Side-chain substitutions in a minibinder for a PPM-type phosphatase

The starting design is an 89-residue minibinder that lays four strands against its target, a PPM-type phosphatase domain-containing protein from Streptomycetaceae. Every structure and outcome here is computed, and none rests on a binding measurement.

Target sequence: MGIDLQLHDSRPHWPSRRSTRRPTLVRESHKHGEALAQLIAKLPSNTSGKLWMVDPYNDTVFNEQEAEAALREIPDLLDRCTDDSQAEAVRDLTAFLEDCATTPGSYLVFVGD

Starting design: GEAELEARVKELAQPEKEKFLAEARASGKQTAAGFVEIDFEFEGRELELEQDLDLKFAPDGTAYLWINMKVFNEDDEVVFYLLEEMVVN

Structure prediction before any mutation:
């Protein structure tokens, strides 16, 4: 089970007047999916954080504002890491969140199983 | 102004929020996501509201709703946005 990451330059799931007909995928990461899923599963169930909203069994989509909100949670997520594999996954996630948060109109997709 | 636009946007968004919550509760699932586009006129301008909704239930039954709203003008420029988190029940 894993959570993969995809950065899109326009809305990937529901067409809108701002959608394009060209491929939207800009970047993706598959190599940290199991470690990321482990971290998400450990998040406190009594928090309302944005990362806690990620569903490991479905797709979850953040726009640039949601990515910015999630970046505030990264220090806590990093503190929860128990090995280098999880730390690598957090660094990878951080890069995607930063790219999304600084790119209006972009979407970060968490691809679950 | 901006305060009036915000009030108008929340007014437009409310029925869709209620519909989304009703459908999510009826589904029996622990998560739900929704997307709605609404065209409207404000102060002589043609605008479009995009509303994204995400809902998840905590184990204790508390429902957490995130609402992302963006308003675009005819040139596809964002003229208003609001990201809110709220507890619903």

At one end of the interface, binder Glu48, Glu50, Asp52 and Asp76 form salt bridges with a target loop bearing Arg11, Arg17 and Arg18. At the other, binder Lys56, Tyr64 and Trp66 meet the target stretch from Ser48 to Met53. Between them, strands 3 and 4 reach target Asn63 through Glu66.

1. Tyrosine in place of Glu48 is predicted to bind better than the start. This strand 2 position gives up salt bridges to target Arg17 and Arg18 and instead rests against both. Aromatic rings pair well with arginine's flat, charged group, which may explain the gain. This variant becomes the running best.

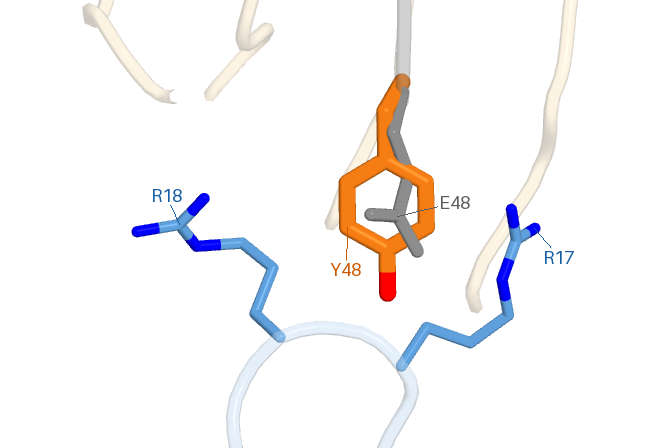
Tyrosine in place of Glu48 beside target Arg17 and Arg18, with the old side chain gray, the new one orange and target residues blue. Only one of the repeated predictions is pictured each time, with dashes for its possible hydrogen bonds; the description keeps to bonds found in a majority of the models.

2. Serine in place of Trp66, with tyrosine in place of Lys70, scores far below the running best. The tryptophan on strand 3 covers target Gly49, Lys50 and Met53, whereas serine only hydrogen-bonds to that lysine. Tyr70 trades a salt bridge with target Glu64 for a hydrogen bond to target Asn63. Lost packing and lost charge pairing could both contribute.

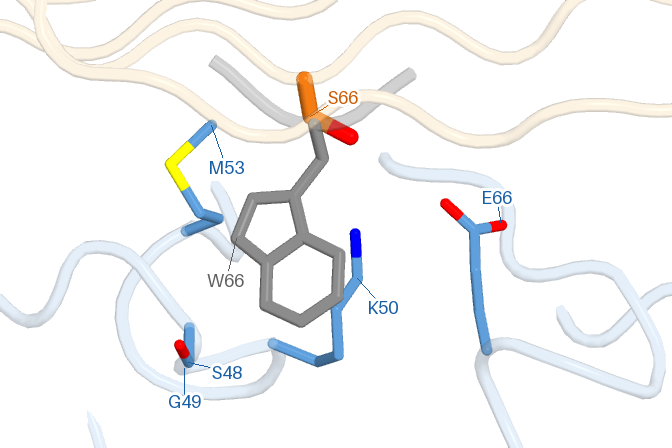
Serine in place of Trp66, with target Gly49, Lys50 and Met53.

3. Leucine in place of Trp66 and histidine in place of Glu85 bring a large predicted loss. Leucine is hydrophobic but smaller than tryptophan, and the replaced glutamate hydrogen-bonds to target Ser48. The variant cannot be placed reliably on the target, so its contacts are unknown.

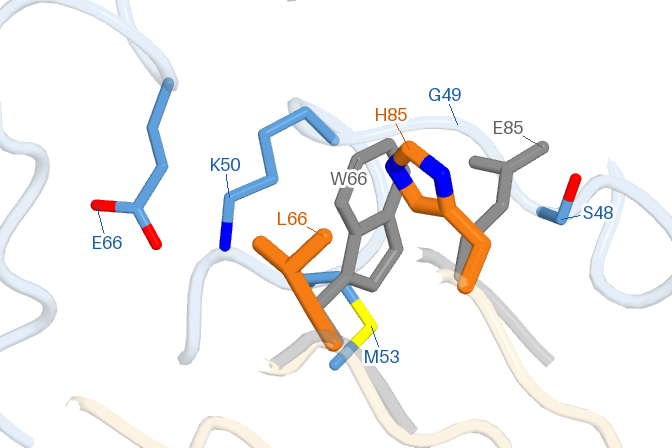
Leucine in place of Trp66 and histidine in place of Glu85, overlaid on the earlier pose near target Ser48, Lys50 and Met53.

4. Tryptophan in place of Asp39, with tyrosine in place of Leu83, is predicted to bind far worse. In the running best, Asp39 pairs with target Arg17 and Leu83 leans on target Glu66. The larger rings may be hard to accommodate, but no dependable model of the complex emerges to show it.

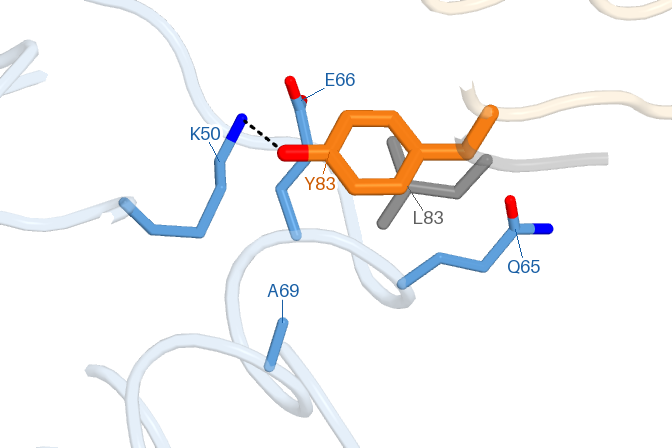
Tyrosine in place of Leu83, with target Lys50, Gln65, Glu66 and Ala69.

5. Glutamine in place of Phe35 is predicted to be very harmful. The phenylalanine on strand 1 lies against target Arg11 and Ser16, and with glutamine the binder's position becomes uncertain. As the only substitution, it suggests that the ring anchors this loop in a way a flexible, polar side chain cannot.

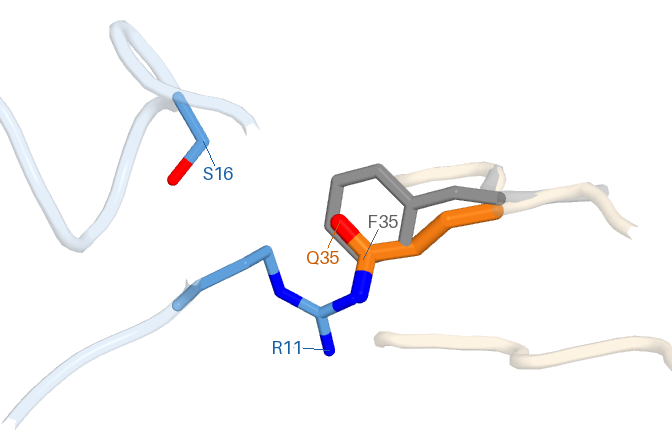
Glutamine in place of Phe35, overlaid on the earlier pose beside target Arg11 and Ser16.

6. Tyrosine in place of Leu55 and glutamate in place of Lys56 score below the running best. Lys56 lies along target Trp52 and Met53 and hydrogen-bonds to the former's backbone. Glutamate cannot donate that bond, and it pairs with target Lys50 as the binder sits differently. Position 55 goes from grazing target Met53 to having no lasting contact.

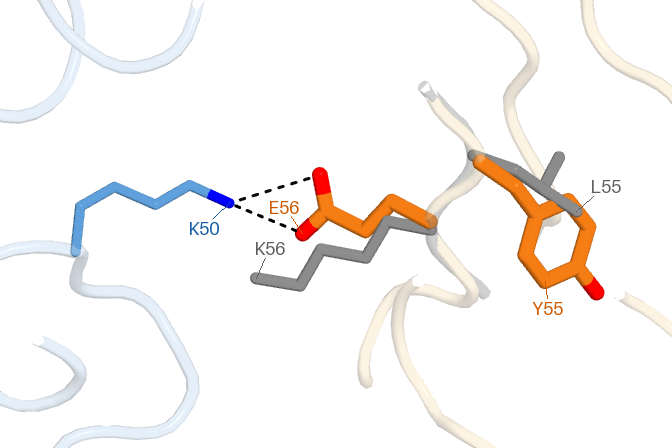
Glutamate in place of Lys56 and tyrosine in place of Leu55, with target Lys50 and the old binder overlaid on the new pose.

7. Asparagine in place of Tyr48, with tyrosine in place of Leu83, gives a predicted loss. Asn48 still touches target Arg17 and hydrogen-bonds to target Arg18, but offers no ring. Tyr83 spreads across target Lys50, Glu66 and Ala69, while binder Asp54 loses its salt bridge to that lysine. Either substitution could be responsible.

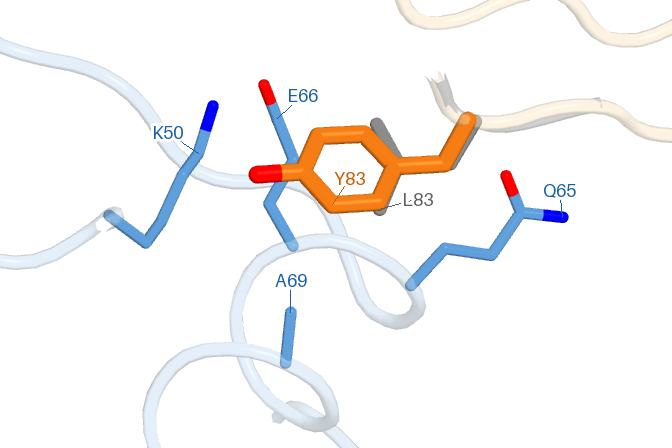
Tyrosine in place of Leu83 among target Lys50, Gln65, Glu66 and Ala69.

8. Histidine in place of Glu37 and leucine in place of Asp76 score about level with the running best. His37 only brushes target Pro15, giving up target Ser16 and Arg17, and Leu76 stays against target Arg18 without a salt bridge. A new hydrogen bond from binder Tyr48 to the target Arg17 backbone may compensate. Neither substitution is kept.

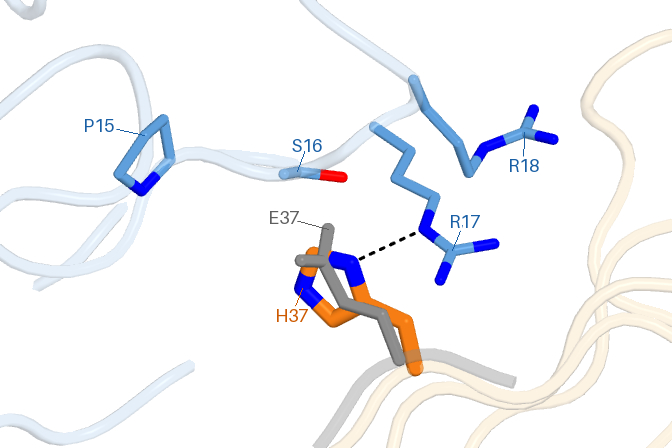
Histidine in place of Glu37, with target Pro15 through Arg18.

9. With glycine in place of Asp39 and threonine in place of Asp52, the design is predicted to bind worse. The aspartates form salt bridges to target Arg17 and Arg11 respectively, and their replacements scarcely reach the target. Removing both charges probably weakens the match to this basic loop.

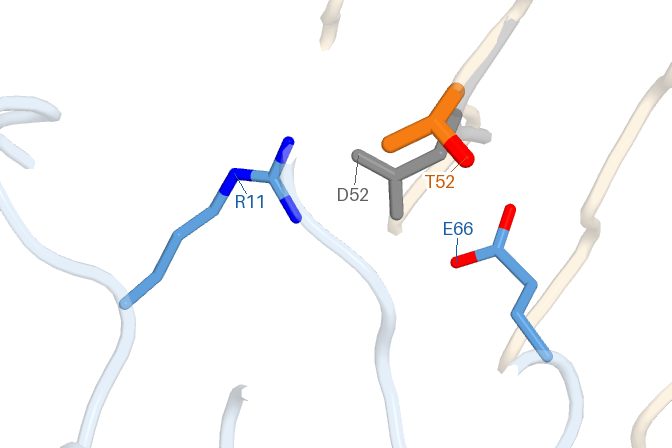
Threonine in place of Asp52, with target Arg11 and Glu66.

10. Aspartate in place of Glu37 and tyrosine in place of Phe72 score far below the running best. Glu37 reaches target Ser16 and Arg17, and Phe72 sits against target Arg18. Both substitutions are chemically modest, yet the variant has no trustworthy placement, leaving the loss unexplained.

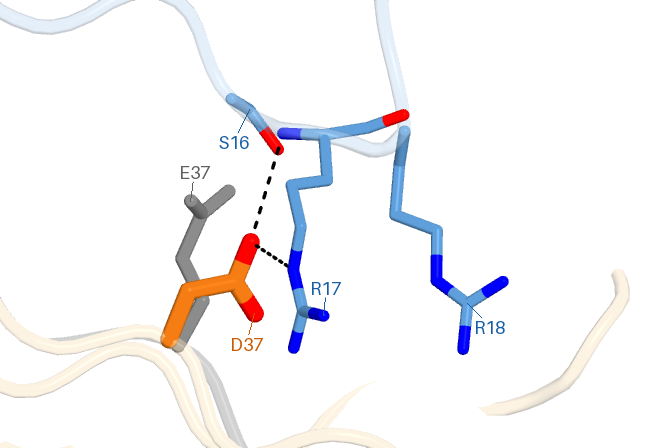
Aspartate in place of Glu37, with target Ser16, Arg17 and Arg18.

11. Alanine in place of Tyr64 and asparagine in place of Glu85 bring a predicted gain. The tyrosine touches target Asn46, Ser48 and Trp52, while alanine settles against target Thr47. Position 85 moves its hydrogen bond from target Ser48 to the target Thr47 backbone. Smaller, neutral side chains may fit this loop better, and both are carried forward.

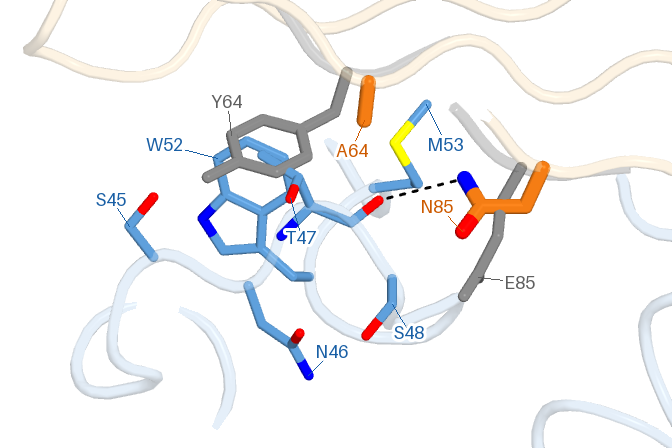
Alanine in place of Tyr64 and asparagine in place of Glu85, with target Asn46, Thr47, Ser48 and Trp52.

12. Tyrosine in place of Met69, with alanine in place of Tyr81, scores above the running best. Tyr81 presses on target Gln65 and Met69 has no regular partner, whereas both replacements just graze that glutamine. The backbone of binder Leu82 now hydrogen-bonds to it, perhaps because removing the ring allows a closer approach. Both substitutions are kept, their separate effects unknown.

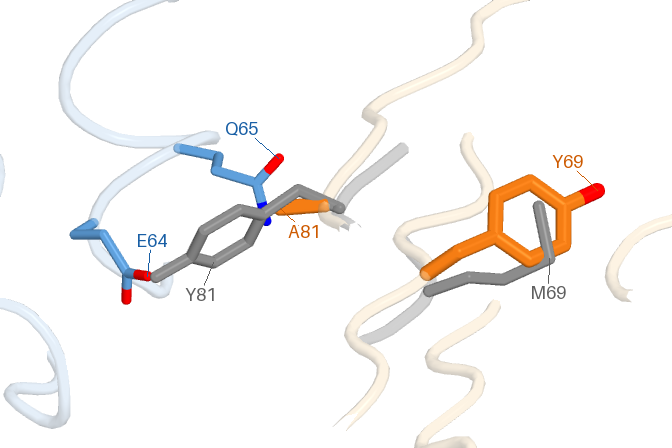
Alanine in place of Tyr81 and tyrosine in place of Met69, with target Glu64 and Gln65.

13. Glutamate in place of Ala33 and arginine in place of Lys70 are together predicted to be harmful. Position 33 hardly meets the target either way. Arg70 keeps the salt bridge to target Glu64 and hydrogen-bonds to target Tyr107, but comes close to target Arg11 and Arg18. That repulsion, and the loss of binder Leu82's backbone bond, may outweigh the new contact.

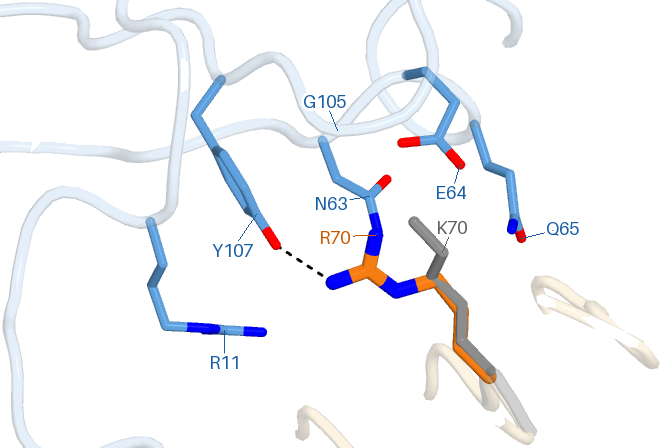
Arginine in place of Lys70, with target Arg11, Glu64 and Tyr107.

14. Serine in place of Asn68 is predicted to be harmless, scoring about the same. Both residues hydrogen-bond to target Asn63 and Gln65, so a small hydroxyl appears able to do the amide's job on strand 3. The running best retains asparagine.

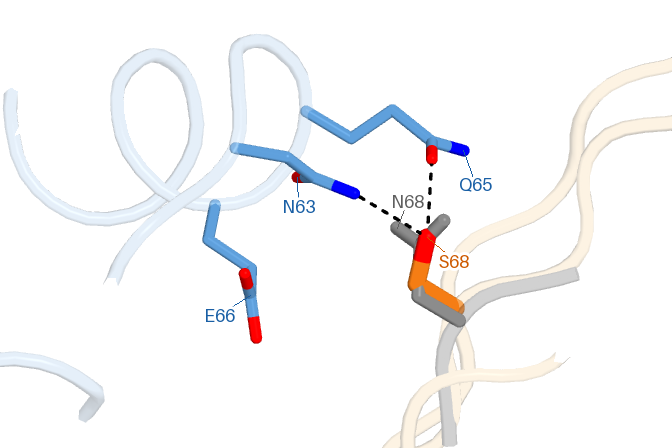
Serine in place of Asn68, with target Asn63, Gln65 and Glu66.

15. Isoleucine in place of Leu55 and glycine in place of Asn85 give a predicted loss. Position 55 skims target Met53 as before. Glycine drops the hydrogen bond to the target Thr47 backbone, and binder Leu82 loses its bond to target Gln65, possibly because glycine loosens strand 4.

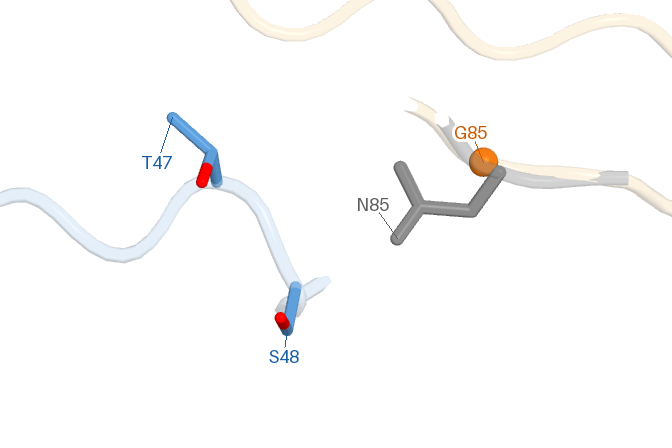
Glycine in place of Asn85, with target Thr47 and Ser48.

16. Arginine in place of Glu37 is predicted to bind worse. The glutamate touches target Ser16 and holds target Arg17 by a salt bridge and a backbone hydrogen bond. Arginine makes only glancing contact, and binder Phe35 and Phe72 also lose some packing. A positive charge seems poorly suited to this arginine-rich loop.

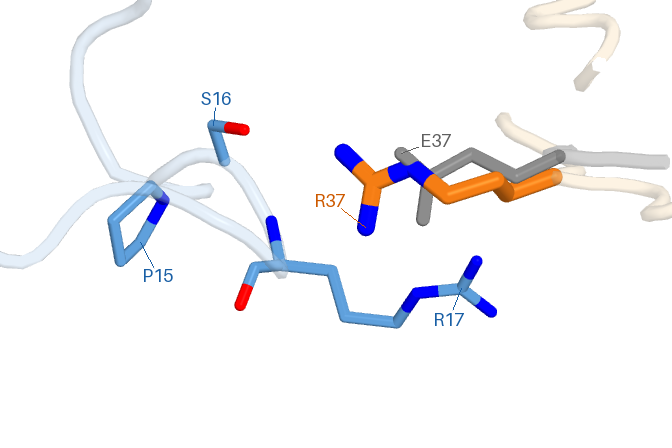
Arginine in place of Glu37, with target Pro15, Ser16 and Arg17.

17. Tryptophan in place of Asp54, with aspartate in place of Trp66, produces a large predicted loss. Trp54 removes a negative charge near target Glu66 and reaches target Met53, Asp55 and Thr60. Asp66 pairs with target Lys50, but puts a negative charge back near that glutamate and gives up target Ser48 and Gly49. A ring at 54 apparently cannot make up for this.

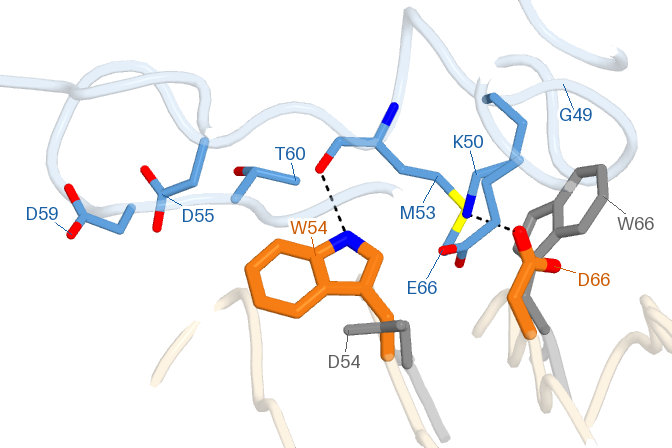
Aspartate in place of Trp66 and tryptophan in place of Asp54, with target Lys50, Met53, Asp55 and Glu66.

The best design overall is variant 12, which scores far above the start and has a confidently predicted interface. It differs from the start by carrying Tyr48, Ala64, Tyr69, Ala81 and Asn85.

Final design: GEAELEARVKELAQPEKEKFLAEARASGKQTAAGFVEIDFEFEGRELYLEQDLDLKFAPDGTAALWINYKVFNEDDEVVFALLENMVVN

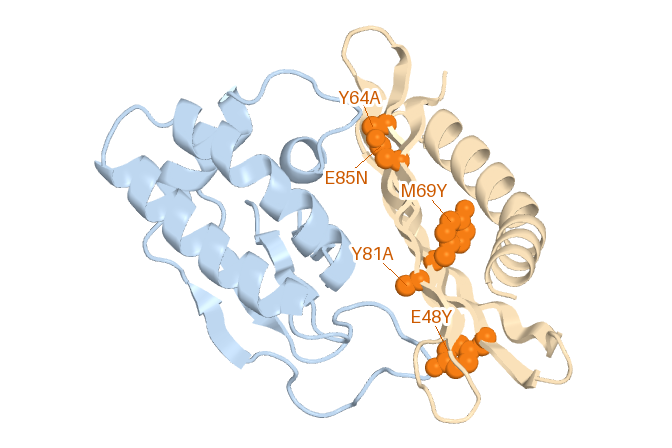
The final complex, with the target pale blue, the binder pale orange and side chains that differ from the start as orange spheres.

Against the target's arginine-rich loop, the predictions favor a mix of rings and acids: binder Phe35, Tyr48 and Phe72, with carboxylates at 37, 39, 50 and 52. The evidence is clearest for Phe35 and Tyr48, each isolated by a single substitution.

Along target Thr47 to Met53, they favor binder Trp66 and Lys56 for packing, alongside the smaller pair Ala64 and Asn85. Near target Asn63 to Glu66, the preferred binder has asparagine or serine at 68, lysine at 70, leucine at 83, and Ala81 together with Tyr69.

The predictions argue against losing the ring at binder position 35 or putting a positive charge at 37. Replacing Trp66, reversing the charge at 56, enlarging 70 or 83, and putting glycine at 85 also look unfavorable, though each appears only alongside another substitution.